Reshaping a minibinder for a MobA/VirD2-like nuclease domain

Our target is a bacterial MobA/VirD2-like nuclease domain-containing protein, with this sequence: MAYTKIHAITATVDKAVAYICNPDKTDESIYISSYACAPETAAIDFKYTLDHCRENSPNKAYHLIQAFAPGEVSFEEAHQIGKELADKVLEGKYSYVVTTHIDKGHVHNHIIFCAADNIERKR

Our starting binder is: SEELMRYQLSVQVIMIKMAMLAGSGKELAKLRNKNGEPFTTPKEVFEAVKKFVKSQPPSKDSKKFLKEILEFLKKQGGNEEVLEIFKKNIAAMQ

Predicted complex (target, then binder):
């Protein structure tokens, strides 16, 4: 059964996005997806939304990790599940990047999403 | 199966939204019954959510979030008596 973790990102959004998009941890670009941003410019896209946010908070983004047991899902299934999780949690209001990694037979999804929504510009 | 996977995904959505409501960002534990197994019924999920809500101070955003959880539990075939208790708890959080 999969489990999840979440933590706030307060300073280094560009480094966090670069880390989860590391080619050594993703099976080429087909296991990287985004919403309302591009993976290559996500930190800039998030900064724009945050700079226009009415609320002041140290949280710039959130990093969500979804881990699967060995053999629980295929790589492609895991990626679709990660996108579904993001869509259901964020309801189309927040920009995000989703990547799927495999490490020692364990499949993980990483989801980084903006702390402010795109529509109301609030946290 | 596909049905089990969709149920587990829905539980993860609830757990993540609860963590965001709490503002902690802490690692979420998997929802498990008293035997350490994944929940198999909406009633078990409701009891876990009820315990979580009781452990959190009231907040202005929690009422909206609890309504979303209530709608999820209704779609999963939740017991009407349990749902009414949940509705009363939401009203009391004004």

Every structure and every change in binding we discuss comes from computer predictions, not measurements.

We begin with K17R and P38D, which together are predicted to bind about as well as the starting design. In the binder's first helix, K17 touches the target's V89 and forms a salt bridge with its E91. Arginine keeps the charge but makes no lasting contact. In a binder loop, P38 rests against the target's M1, whereas aspartate only grazes A2, Y3 and T4. The binder shifts, and new contacts with the target's I6 and Y62 may offset the losses. We keep the starting design.

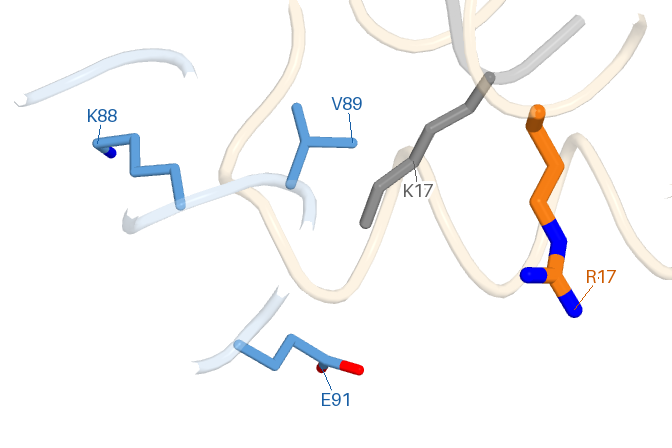
K17R near the target's K88, V89 and E91, with the old side chain gray, the new one orange and target residues blue. Dashes in these pictures mark polar contacts in a single prediction; the text follows the consensus of the predictions, so the two can differ.

The model suggests that our next variant, E27K with V49L, lowers affinity. In the binder's second helix, E27 lies against the target's K5, while V49, in the third, has no regular partner. Putting one lysine beside another could be repulsive, but the variant has no reliable placement, and we cannot separate the two substitutions. Neither stays.

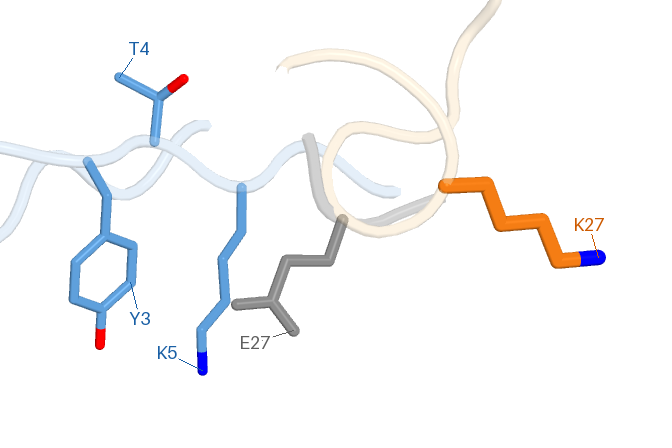
E27K laid onto the earlier design's pose, beside the target's Y3, T4 and K5.

Introduced into the binder's first helix, A19L compromises predicted affinity. The alanine just brushes the target's I6, and with leucine the model finds no convincing arrangement. Perhaps there is little room here, so we keep alanine.

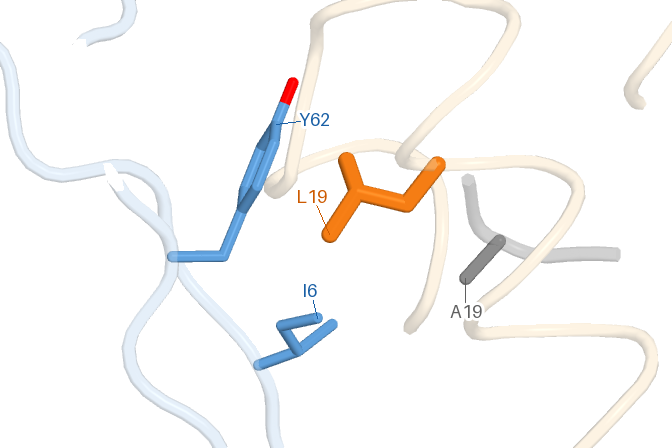
A19L with the target's I6 and Y62.

Against the starting design, E27W comes out equivalent in predicted binding. Tryptophan gives up the contact with the target's K5, but the binder's L28 takes it over, and its R32 hydrogen bonds to the target's backbone at T4. The glutamate seems replaceable, though with nothing gained we leave it.

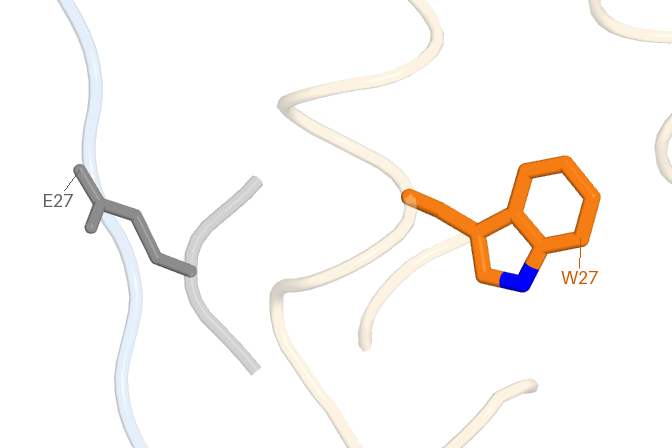
E27W, with the old binder laid onto the new pose and no target residue close enough to draw.

For Q12L with L31Y, the model suggests far lower affinity. The binder's Q12, in the first helix, touches the target's T4 and hydrogen bonds to its Q66; L31 is a loop residue without a steady partner. Leucine cannot make that hydrogen bond, which is a plausible cause, but the variant cannot be placed with confidence and the tyrosine may contribute. We drop both.

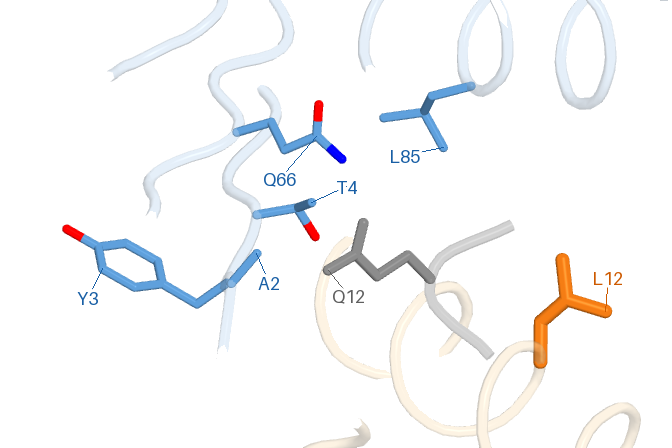
Q12L laid onto the earlier design's pose, near target residues including T4, Q66 and L85.

Putting I16T into the first helix improves predicted affinity. Isoleucine touches the target's L64, L85 and V89, and the smaller, more polar threonine keeps only V89. Why would less hydrophobic contact help? The binder's G23 gains a backbone hydrogen bond to the target's N59, so the smaller residue may let the helix settle differently. This becomes the best design so far.

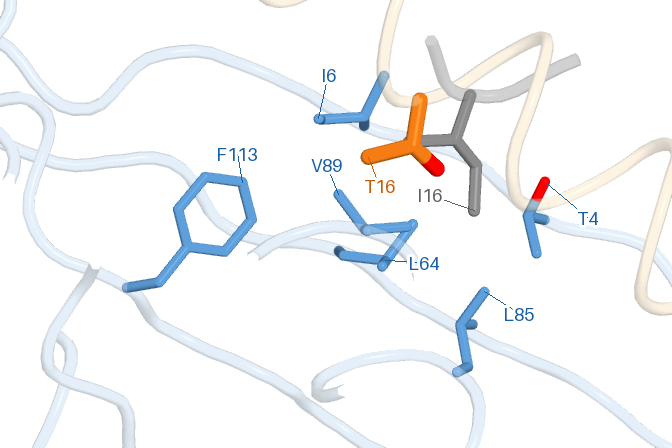
I16T among target residues including L64, L85 and V89.

Compared with that design, V49M with L70K is predicted to bind far more strongly. These positions, in the binder's third and fourth helices, have no steady target contact before or after. Yet along the first helix, M5 now meets the target's F68, Q8 its A2, and T16 its L64. The effect is presumably indirect, through how the helices sit together, and we cannot credit either substitution alone. Both go forward.

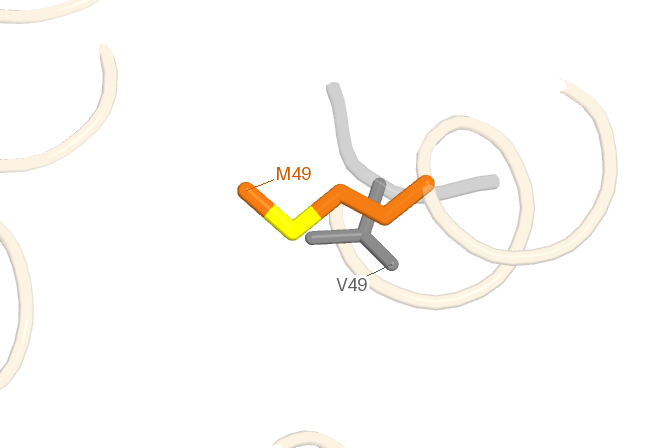
V49M, with no target residue close enough to draw.

The model suggests that M93I, in the binder's fifth helix, leaves affinity lower than before. Methionine lies against the target's K5 and I6, and the shorter, branched isoleucine loses both. The salt bridge from the binder's R6 to the target's E84 also goes. Being hydrophobic is apparently not enough here, and we set it aside.

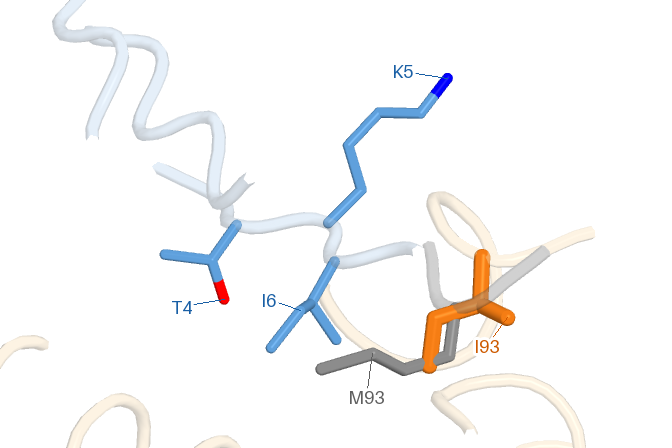
M93I beside the target's T4, K5 and I6.

At the same position, M93N gives an improved predicted affinity. Asparagine trades methionine's side-chain packing for hydrogen bonds to the target's backbone at T4 and I6. Its amide can both donate and accept, which probably suits the exposed backbone of this strand. The binder's D61 also gains a salt bridge to the target's K93, although a hydrogen bond to the target's M1 is lost. We carry N93 forward.

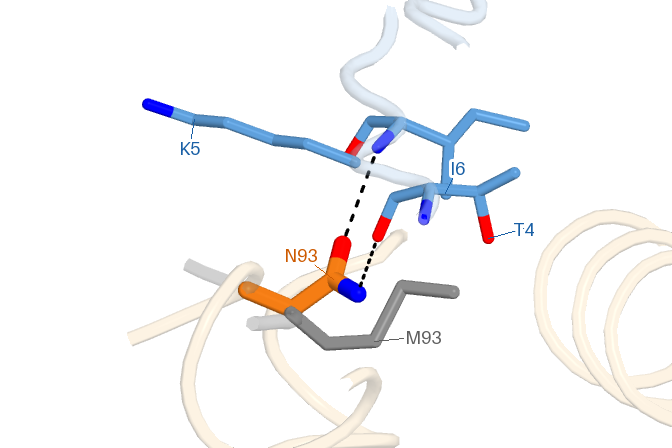
M93N beside the target's T4, K5 and I6.

Next, A19Y is weaker in the prediction than the best design so far. By now the binder's A19 sits against the target's I6, and tyrosine does too. But the binder's Q8 loses the target's A2 and E72, and its M20 loses L90. As with leucine, extra bulk may disturb the seating of the first helix. Alanine stays.

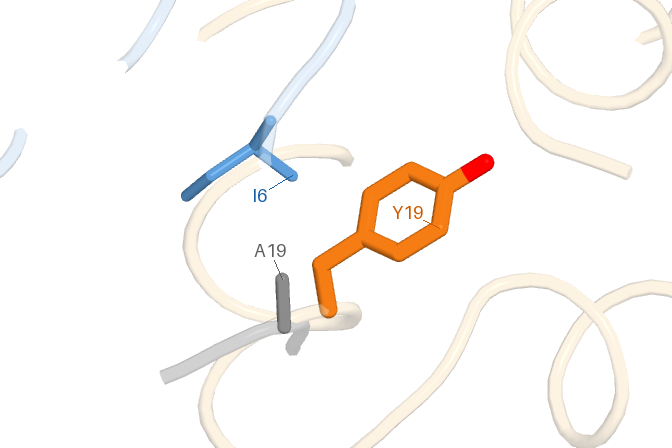
A19Y against the target's I6.

The model suggests that combining K17H with A19L leaves affinity far lower. Histidine still touches the target's V89 and hydrogen bonds to its backbone, but the salt bridge to E91 is gone. Leucine keeps I6, while the binder's M5, Q8 and M20 each lose a contact. Since A19L was unfavorable alone, we cannot simply blame histidine. We take neither.

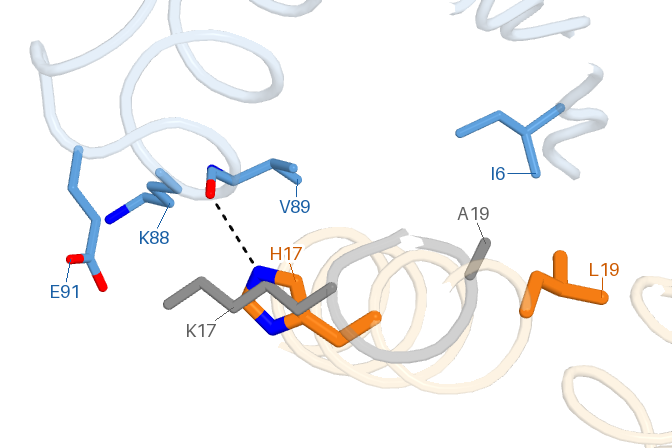
K17H and A19L with the target's I6, K88, V89 and E91.

Introduced together, Q8N and K17Y severely compromise predicted affinity. The binder's Q8 touches the target's A2 and hydrogen bonds to its E72; asparagine, one carbon shorter, only skims M1 and A2. Tyrosine loses the E91 salt bridge and hardly reaches V89. Two polar links disappear at once, so either substitution could be responsible, and both are discarded.

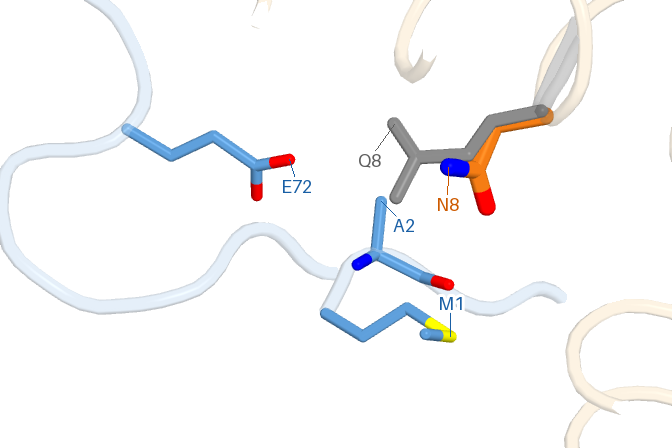
Q8N near the target's M1, A2 and E72.

Now take Q8R, which is equivalent to the best design so far in predicted binding. Arginine keeps the target's A2 and turns the hydrogen bond with E72 into a salt bridge. Meanwhile the binder's M5 exchanges the target's F68, E72 and I81 for V73, which may cancel any benefit. We stay with glutamine.

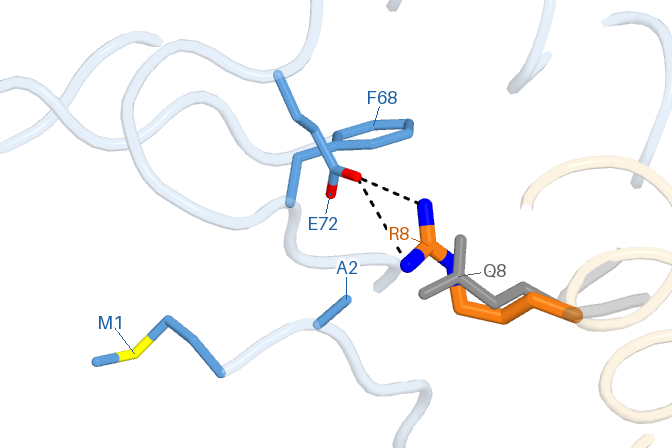
Q8R with the target's M1, A2, F68 and E72.

The model suggests that K88I, in the binder's fifth helix, leaves affinity where it was. Lysine and isoleucine both lie against the target's M1 and Y3, so the lysine's carbon chain probably matters more than its charge. The binder's Q8 moves from A2 to M1 and loses its bond to E72 without evident cost. We do not adopt the substitution.

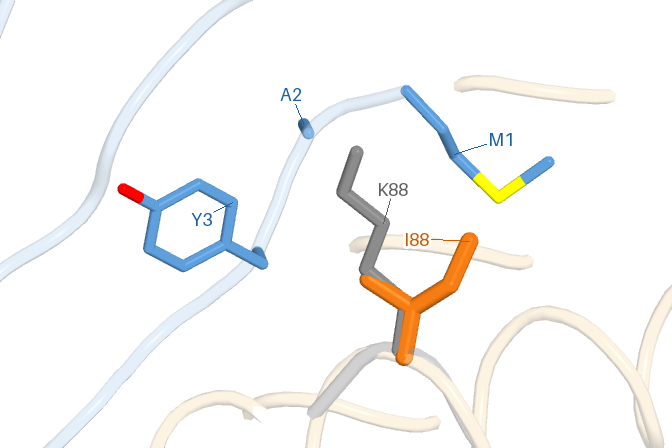
K88I beside the target's M1, A2 and Y3.

On its own, K17L sharply compromises predicted affinity. Leucine holds neither the target's V89 nor its E91, the binder shifts, and its Q8, T16 and D61 all lose contacts. A long, positive side chain seems to suit this spot. That fits histidine and tyrosine too, although the earlier arginine variant lost the salt bridge without a net penalty, so the bridge may not be the whole story. Lysine remains.

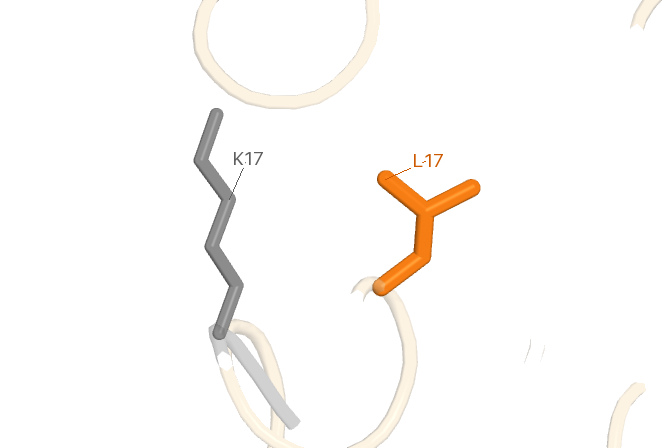
K17L, with the old binder laid onto the new pose and no target residue close enough to draw.

Against the best design so far, K60E with K88V is predicted to be equivalent. Position 60, in the binder's fourth helix, has no steady target partner with either charge. Valine at 88 keeps the target's M1 but loses Y3, and the binder's Q8 again lets go of E72. Both positions appear tolerant, and we leave them unchanged.

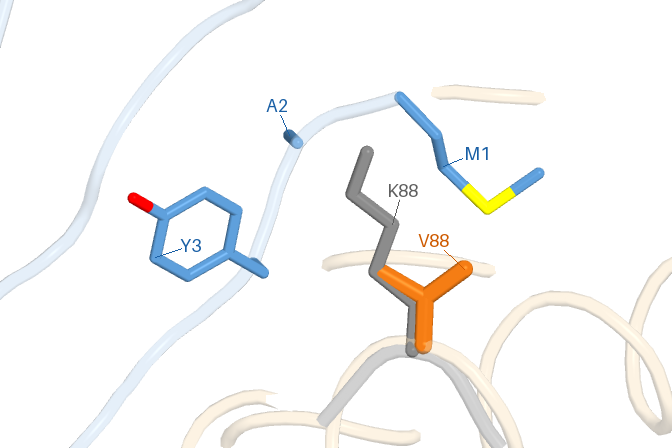
K88V beside the target's M1, A2 and Y3.

For N89I, the model suggests far lower affinity. In the binder's fifth helix, N89 leans on the target's Y3 and hydrogen bonds to both the side chain and backbone of T4. Isoleucine cannot make those bonds and loses steady contact altogether. The binder shifts, and its M5 and Q8 change partners. The amide probably anchors this helix to the strand, so we keep it.

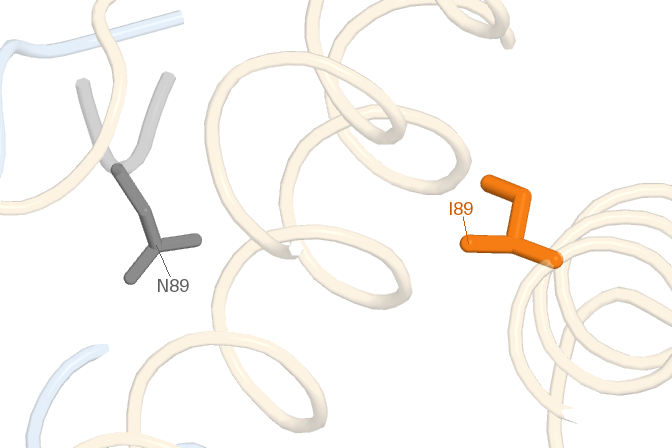
N89I, with the old binder laid onto the new pose and no target residue close enough to draw.

Our best design overall therefore carries I16T, V49M, L70K and M93N. It has a confidently modelled interface and is predicted to bind far better than the start: SEELMRYQLSVQVIMTKMAMLAGSGKELAKLRNKNGEPFTTPKEVFEAMKKFVKSQPPSKDSKKFLKEIKEFLKKQGGNEEVLEIFKKNIAANQ

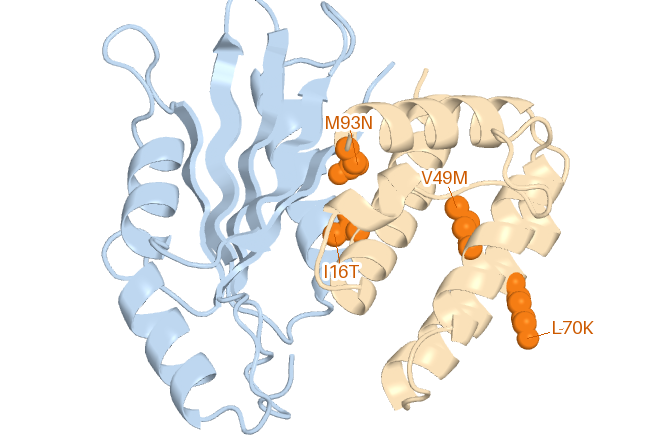
The final complex, with the target pale blue, the binder pale orange and side chains that differ from the start as orange spheres.

So what does this target want? The predictions favor a first helix that lays M5, L9, V13 and M20 against a largely hydrophobic surface, including the target's F68, L85, V89 and F113. They favor modest size along that helix, with threonine over isoleucine at 16 and alanine at 19. Lysine at 17 reaches the target's E91, and glutamine at 12 bonds to its Q66, though that glutamine was never changed alone. Position 8 accepts glutamine or arginine.

In the fifth helix, the predictions favor asparagines at 89 and 93, bonding to the target's strand at T4 and I6, while 88 tolerates lysine, isoleucine or valine. Away from the interface, they favor M49 and K70 as a pair. They argue against bulk at 19, leucine at 17, and isoleucine wherever an amide meets the target's backbone.